Engineer: The target is the ATP-dependent Clp protease adaptor ClpS from Bacteroidota: MSSTTPLKQRKAKTIAAIPFYLMVYNDDINTFDYVIKTLMEVCGHELPQATQCTYLIHYKGSCSVKEGAYHELLPIKELLFSKGLCAGLST

The starting nanobody, numbered sequentially like the target, is: QVQLQESGGGLVQAGGSLRLSCAASGHTFSIIANGWFRQAPGKEREFVGAIRVRDGRTSYADSVKDRFTISRDNAKNTVYLEMNNLKPEDTAVYYCAADVYIRGGRRGPHTPNYWGQGTQVTVSS

Predicted starting complex, target first:
Amino acid sequence: MSSTTPLKQRKAKTIAAIPFYLMVYNDDINTFDYVIKTLMEVCGHELPQATQCTYLIHYKGSCSVKEGAYHELLPIKELLFSKGLCAGLST
Amino acid sequence: QVQLQESGGGLVQAGGSLRLSCAASGHTFSIIANGWFRQAPGKEREFVGAIRVRDGRTSYADSVKDRFTISRDNAKNTVYLEMNNLKPEDTAVYYCAADVYIRGGRRGPHTPNYWGQGTQVTVSS
Repeated sequence: MSSTTPLKQRKAKTIAAIPFYLMVYNDDINTFDYVIKTLMEVCGHELPQATQCTYLIHYKGSCSVKEGAYHELLPIKELLFSKGLCAGLST
Repeated sequence: QVQLQESGGGLVQAGGSLRLSCAASGHTFSIIANGWFRQAPGKEREFVGAIRVRDGRTSYADSVKDRFTISRDNAKNTVYLEMNNLKPEDTAVYYCAADVYIRGGRRGPHTPNYWGQGTQVTVSS
């Protein structure tokens, strides 16, 4: 079921979708600046969000960088991984 | 580290039913999610549905909602796609996917995505 308008005219959240969390995990390779830049480019973070997530990744070991449906997050996860970040889905 | 094998495809008349299986082998205890996708000739691969292993919750593409059901036998590490009221537009190669948590290694934790080789479903009128 879509919203009150036809689906092809808007970006709509799938009503029955189960949420997943896109995680980035700490690694021993990537610099803070690289992680910040990558989160902004791939996940659409603004600088403050990307910076806060990068701190959490380093200090706490991981951060949820995006929430969404399985099929929406899969390509983003693969792109993060291809850019050298440790990315995964979590529930 | 995980291998997936789809089975159960074939030729079926419109209105019929078919059950696909996807058996996982290897490091299967770390699978966190399974997905089903399909690709018709000349079209991009499209999402069909997914199941979250932790709690068995499912979601589906609008085009198959209420006709398709995903289930999982955790003991057998096998995910199923039960397809009912099949239509010619359901004709496609169906692929299963698994997302596997890998704790360590050189690059740290991540969840790589593994795919089966696909099984053909053909729906004739």

Analyst: All structures and changes in binding here come from computation, not measurement.

Engineer: What about phenylalanine in place of the binder's Ile32, tryptophan in place of Arg57 and isoleucine in place of His110? The originals rest against the target's Leu89, Ile18 and Phe81, respectively.

Analyst: Predicted affinity decreases sharply. No reliable binding arrangement emerges, so the cause is uncertain, though the larger rings may crowd their neighbors.

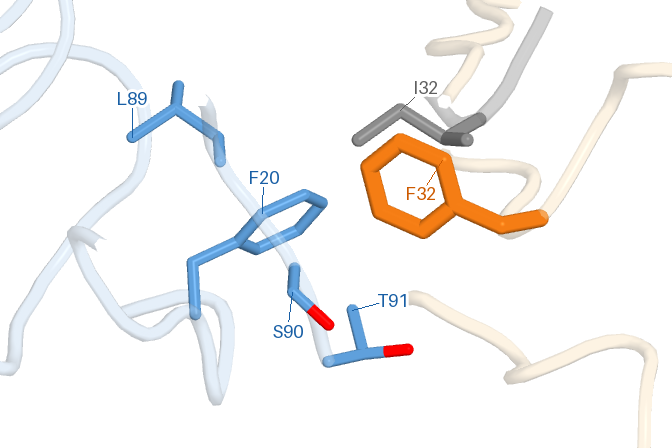
Phenylalanine in place of Ile32 near target Leu89, with the old side chain gray, the new orange and target residues blue. Each close-up shows one of several predicted models, with close polar atoms joined by dashes; some don't hold up in repeat predictions, and the text doesn't count them.

Engineer: Next, asparagine in place of Gly35 and valine in place of Ser59? The glycine grazes target Tyr70, and the serine grazes target residues Ala16 to Ile18.

Analyst: The pair is predicted to be very harmful. The complex becomes uncertain, perhaps because there is little room for a side chain at 35.

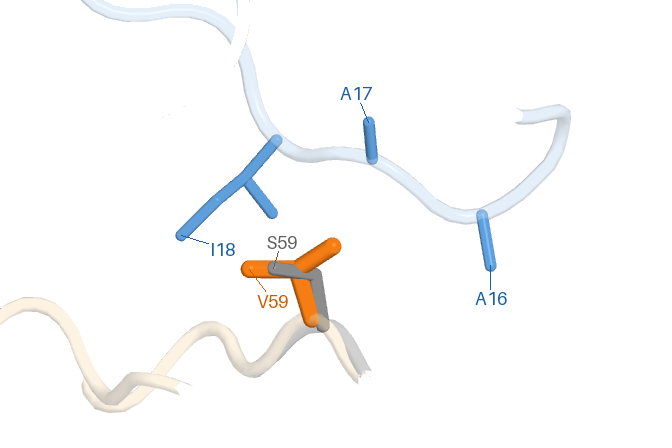
Valine in place of Ser59, overlaid on the earlier pose, near target Ala16, Ala17 and Ile18.

Engineer: And methionine in place of Ile32, which meets target Leu89, with tryptophan in place of Asn34, which only brushes target Tyr70?

Analyst: This is predicted to diminish binding greatly. Without a dependable structure, I can only suspect that tryptophan is too bulky for this part of CDR1.

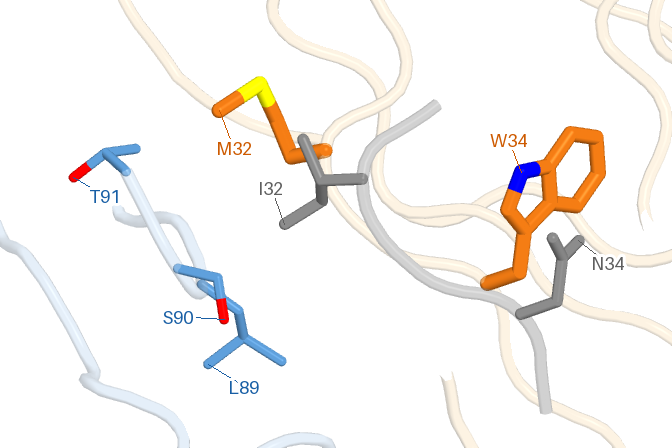
Methionine in place of Ile32 and tryptophan in place of Asn34, near target Leu89, Ser90 and Thr91.

Engineer: In CDR2, take tryptophan in place of Ala50 and phenylalanine in place of both Arg52 and Thr58. On the target, Ala50 meets Tyr70, Thr58 skims Ala16 and Ile18, and Arg52 hydrogen-bonds to Pro19's backbone while contacting Phe20 and Thr91.

Analyst: Predicted affinity falls steeply, and the binder's placement is unresolved. Phenylalanine cannot make arginine's hydrogen bond, and tryptophan may overfill alanine's space.

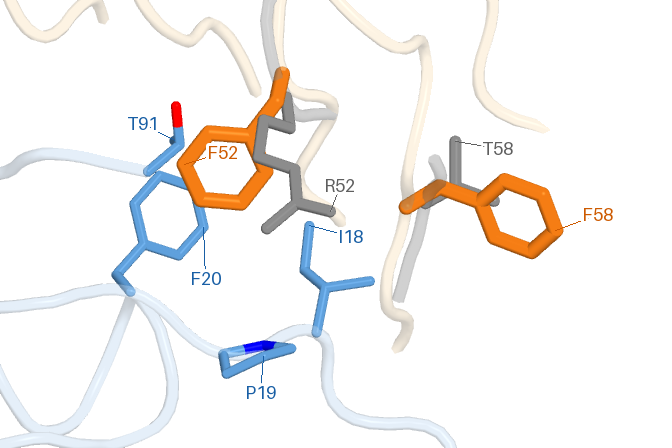
Phenylalanine in place of Arg52 and Thr58, overlaid on the earlier pose, near target Ile18, Pro19 and Phe20.

Engineer: Suppose we put methionine in place of Arg52, phenylalanine in place of Ser59 and tyrosine in place of both Asp99 and Thr111. Asp99 hydrogen-bonds to target Tyr70 and forms a salt bridge with target Lys77. Thr111 hydrogen-bonds to the target's Lys77, Ala87 and Leu89.

Analyst: That is predicted to be severely harmful, leaving no convincing complex. Losing the salt bridge and several polar anchors together could explain it.

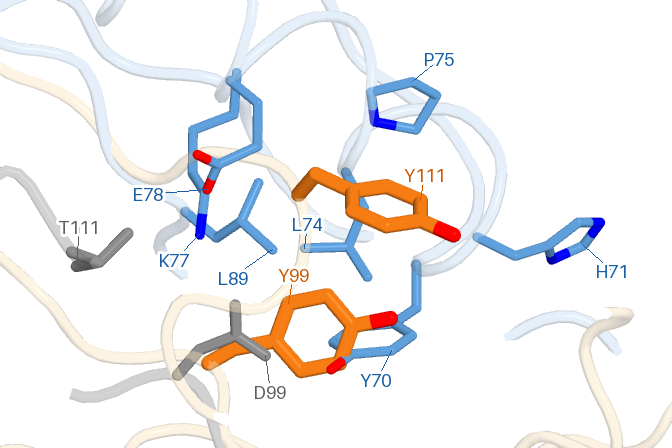
Tyrosine in place of Thr111 and Asp99, overlaid on the earlier pose, near target Tyr70, Lys77 and Leu89.

Engineer: How about lysine in place of Arg54, glutamate in place of Asp99 and tyrosine in place of Arg107? Arg54 lightly touches target Thr91, Asp99 pairs with target Lys77, and Arg107 lies against target Phe81, hydrogen-bonding to its backbone.

Analyst: The variant is predicted to diminish binding. Its placement is uncertain. The first two mutations conserve charge, so I suspect the loss of Arg107.

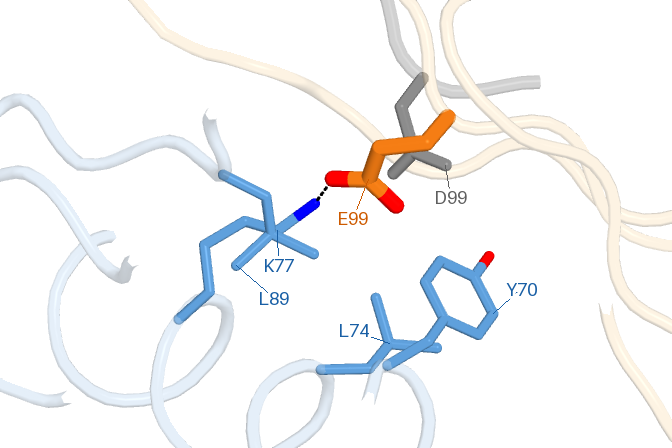
Glutamate in place of Asp99, near target Tyr70, Leu74, Lys77 and Leu89.

Engineer: What of tyrosine in place of Arg57, beside target Ile18, and phenylalanine in place of Gly108, which grazes target Cys86?

Analyst: Predicted affinity decreases. Tyr57 meets target Pro19, Phe108 meets target Asn26, Asp27 and Cys86, and Arg107 gains a salt bridge to target Asp28. But Arg107 stops packing on target Phe81, and Thr111 loses its backbone bond to target Ala87. The new contacts may come at the cost of displacing CDR3.

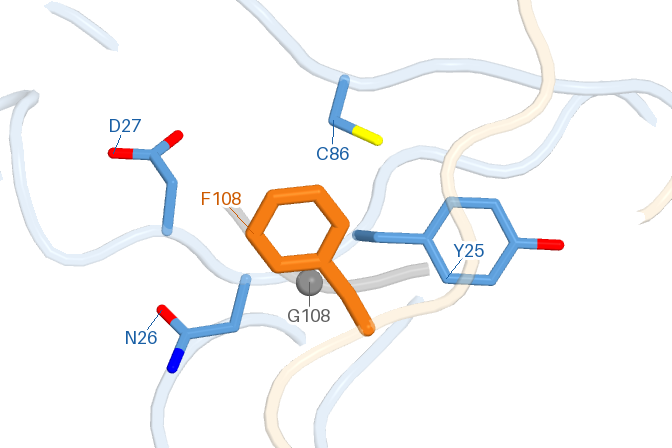
Phenylalanine in place of Gly108, with the old binder overlaid on the new pose, near target Asn26, Asp27 and Cys86.

Engineer: Then isoleucine in place of Thr58, at the fringe of target Ile18, and valine in place of Pro109, which sits against target Tyr25?

Analyst: These are predicted to be strongly harmful. No trustworthy structure results, but proline restricts the backbone, so replacing it may loosen CDR3.

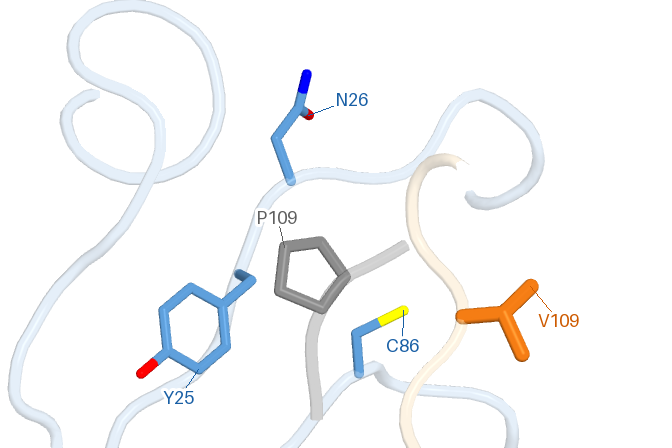
Valine in place of Pro109, overlaid on the earlier pose, near target Tyr25, Asn26 and Cys86.

Engineer: Consider lysine in place of both Arg52 and Arg107, with glycine in place of Thr111. Those side chains hydrogen-bond to the target backbone at Pro19, Phe81 and Leu89, respectively.

Analyst: Predicted affinity drops heavily, with no well-defined complex. Lysine keeps the charge but lacks arginine's flat, multi-donor tip, and glycine removes threonine's hydroxyl. Any of these could matter.

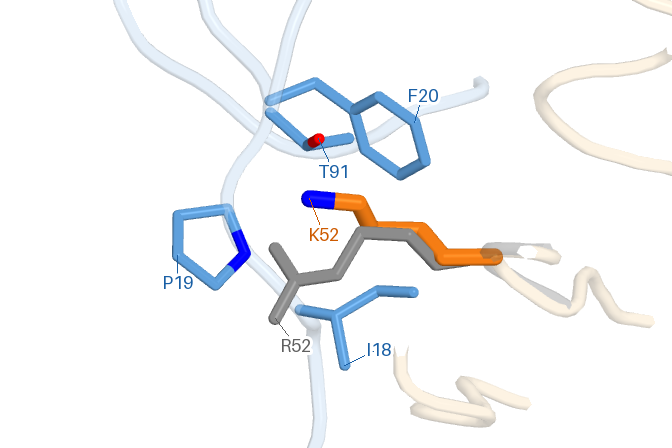
Lysine in place of Arg52, overlaid on the earlier pose, near target Pro19, Phe20 and Thr91.

Engineer: What happens with leucine in place of Ala33, methionine in place of Gly35, aspartate in place of Arg107 and serine in place of Thr111? On the target, Ala33 touches Phe20 and Tyr70, Gly35 skims Tyr70, Arg107 holds Phe81, and Thr111 lies along Ala87 to Leu89.

Analyst: Together they are predicted to diminish binding drastically. The arrangement is again unclear. Crowding near target Tyr70 and the charge reversal at 107 are both plausible causes.

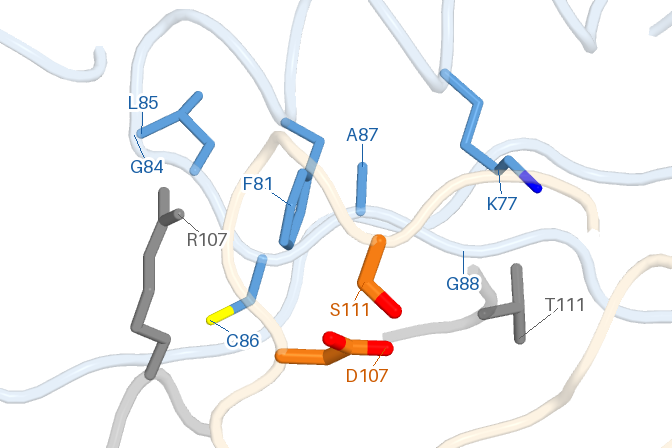
Serine in place of Thr111 and aspartate in place of Arg107, overlaid on the earlier pose, near target Phe81 and Ala87.

Engineer: And valine in place of Ala33, against target Phe20 and Tyr70, with glutamate in place of Asp99, which bonds to target Tyr70 and Lys77?

Analyst: This is predicted to boost binding, and it becomes the template. Val33 keeps both aromatic neighbors, perhaps filling the space more snugly. Glu99 retains the salt bridge and reaches target Leu89, while Asn113 takes over hydrogen bonding to target Tyr70. Glutamate also appeared in an unfavorable variant, so the accompanying mutations seem to matter.

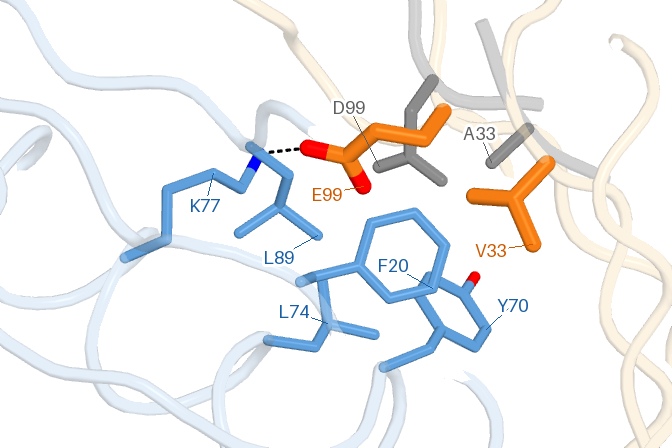
Glutamate in place of Asp99 and valine in place of Ala33, near target Phe20, Tyr70 and Lys77.

Engineer: On that template, what about alanine in place of Thr58, tyrosine in place of His110 and isoleucine in place of Pro112? His110 rests on target Phe81, while the others just brush target Ile18 and Lys77.

Analyst: Predicted affinity increases, so all three carry forward. The contacts stay much the same and don't explain the gain, although tyrosine's larger ring may suit target Phe81.

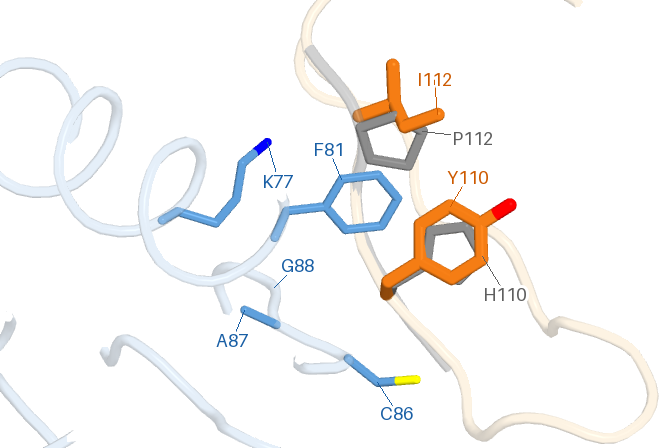
Tyrosine in place of His110 and isoleucine in place of Pro112, near target Lys77 and Phe81.

Engineer: Now lysine in place of Arg54, phenylalanine in place of Tyr101, serine in place of Gly104 and glycine in place of Asn113? Arg54 hydrogen-bonds to target Thr91, and Asn113 bonds to target Tyr70 and touches target Leu74. The other two lack lasting contacts.

Analyst: The set is predicted to be helpful and becomes the template. Lys54 rests against target Thr91, Phe101 and Gly113 make only glancing contacts, and Ser104 makes no steady one. Framework Phe47 gains target Tyr70 and Arg52 regains its bond to target Pro19, though Glu99 nears the like-charged target Glu78. Removing asparagine's side chain may let the binder settle, but no mutation is isolated.

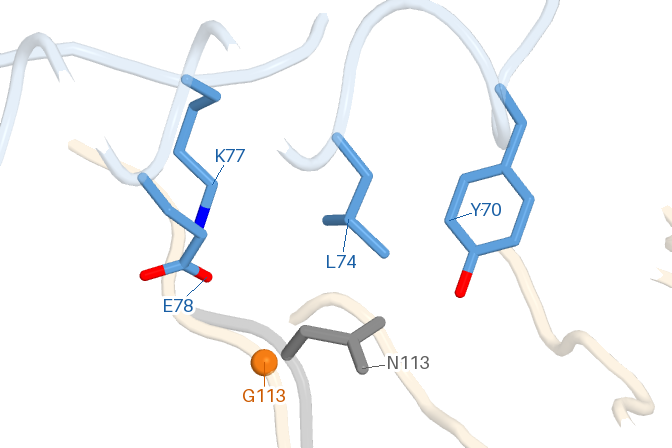
Glycine in place of Asn113, near target Tyr70, Leu74, Lys77 and Glu78.

Engineer: What about valine in place of Ser59, now against target Ile18, and proline in place of Arg107? That arginine now forms a salt bridge with target Asp27, hydrogen-bonds to target Gly84's backbone and touches target Ile29 and Cys86.

Analyst: They are predicted to be harmful. Val59 keeps its contact and Pro107 stays in the same patch, but proline makes neither polar bond, which likely hurts. Arg52 also loses its bond to target Pro19.

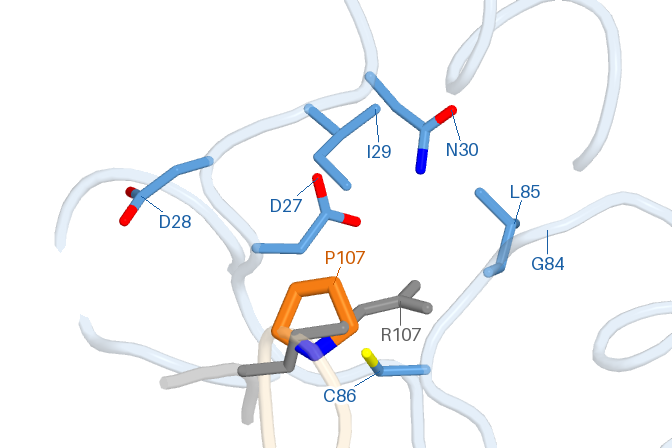
Proline in place of Arg107, near target Asp27, Ile29, Gly84 and Cys86.

Engineer: And asparagine in place of Ser59, tryptophan in place of Gly108 and leucine in place of Tyr110? On the target, Ser59 touches Ile18, Gly108 makes a backbone hydrogen bond with Asn26, and Tyr110 meets Phe81 and Cys86.

Analyst: Predicted affinity goes down. Asn59 keeps target Ile18 and Trp108 reaches target Tyr25 and Gly61, but Leu110 leaves target Phe81, and Arg107 loses target Gly84 and Cys86. As with phenylalanine, a ring at 108 may push the loop aside.

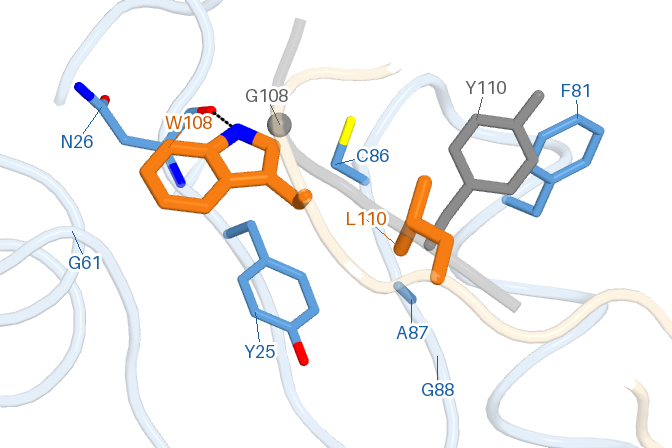
Leucine in place of Tyr110 and tryptophan in place of Gly108, near target Tyr25, Asn26 and Phe81.

Engineer: What about methionine in place of both Glu99 and Tyr110, with leucine in place of Thr111? Glu99 pairs with target Lys77, Tyr110 meets target Phe81, and Thr111 bonds to target Lys77, Ala87 and Leu89.

Analyst: A large decrease in affinity is predicted, with no credible complex. These nonpolar side chains cannot supply the salt bridge or threonine's hydroxyl bond, a likely cost.

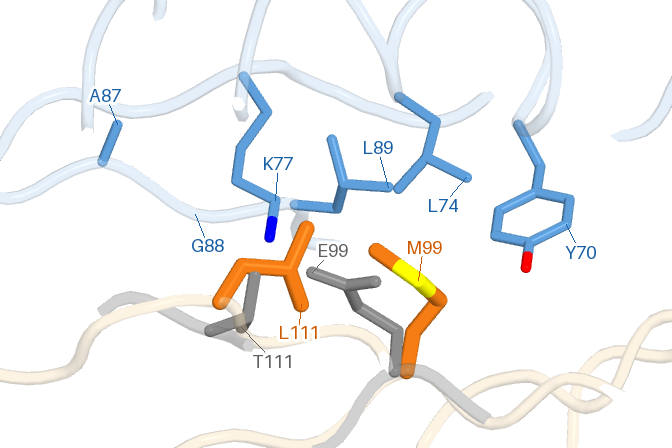
Leucine in place of Thr111 and methionine in place of Glu99, overlaid on the earlier pose, near target Lys77 and Leu89.

Engineer: Which design comes out best overall?

Analyst: The template carrying Val33, Lys54, Ala58, Glu99, Phe101, Ser104, Tyr110, Ile112 and Gly113. Its interface is confidently modelled, and it is predicted to bind far better than the start: QVQLQESGGGLVQAGGSLRLSCAASGHTFSIIVNGWFRQAPGKEREFVGAIRVKDGRASYADSVKDRFTISRDNAKNTVYLEMNNLKPEDTAVYYCAAEVFIRSGRRGPYTIGYWGQGTQVTVSS

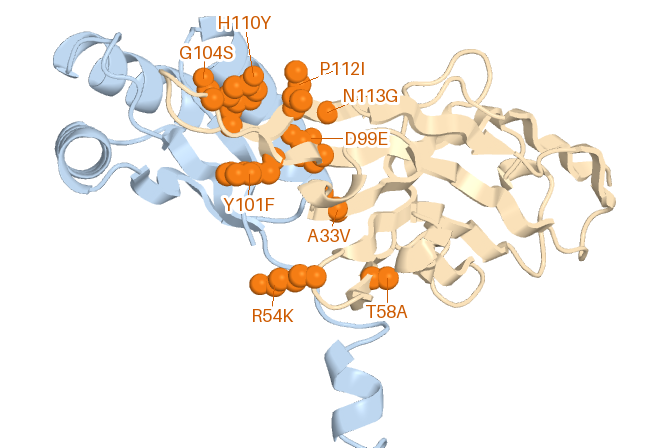
The final complex, with the target pale blue, the binder pale orange and the changed side chains as orange spheres.

Engineer: So what does this target want from a binder?

Analyst: The predictions favor compact hydrophobic residues, Val33 and Ala50, against target Tyr70, alongside framework Phe37 and Phe47, with Ile32 on target Leu89. They favor Arg52 at target Pro19's backbone, an acid at 99 for target Lys77, and Arg107 for target Asp27 and Gly84. In CDR3, Gly108 and Pro109 fit beside target Asn26 and Tyr25, an aromatic ring at 110 suits target Phe81, and Thr111 hydrogen-bonds along the target strand from Ala87 to Leu89.

They disfavor bulk at 35 and 108 and the loss of polar anchors at 52, 99, 107 and 111. Since mutations always come in groups, each single-position preference remains an inference.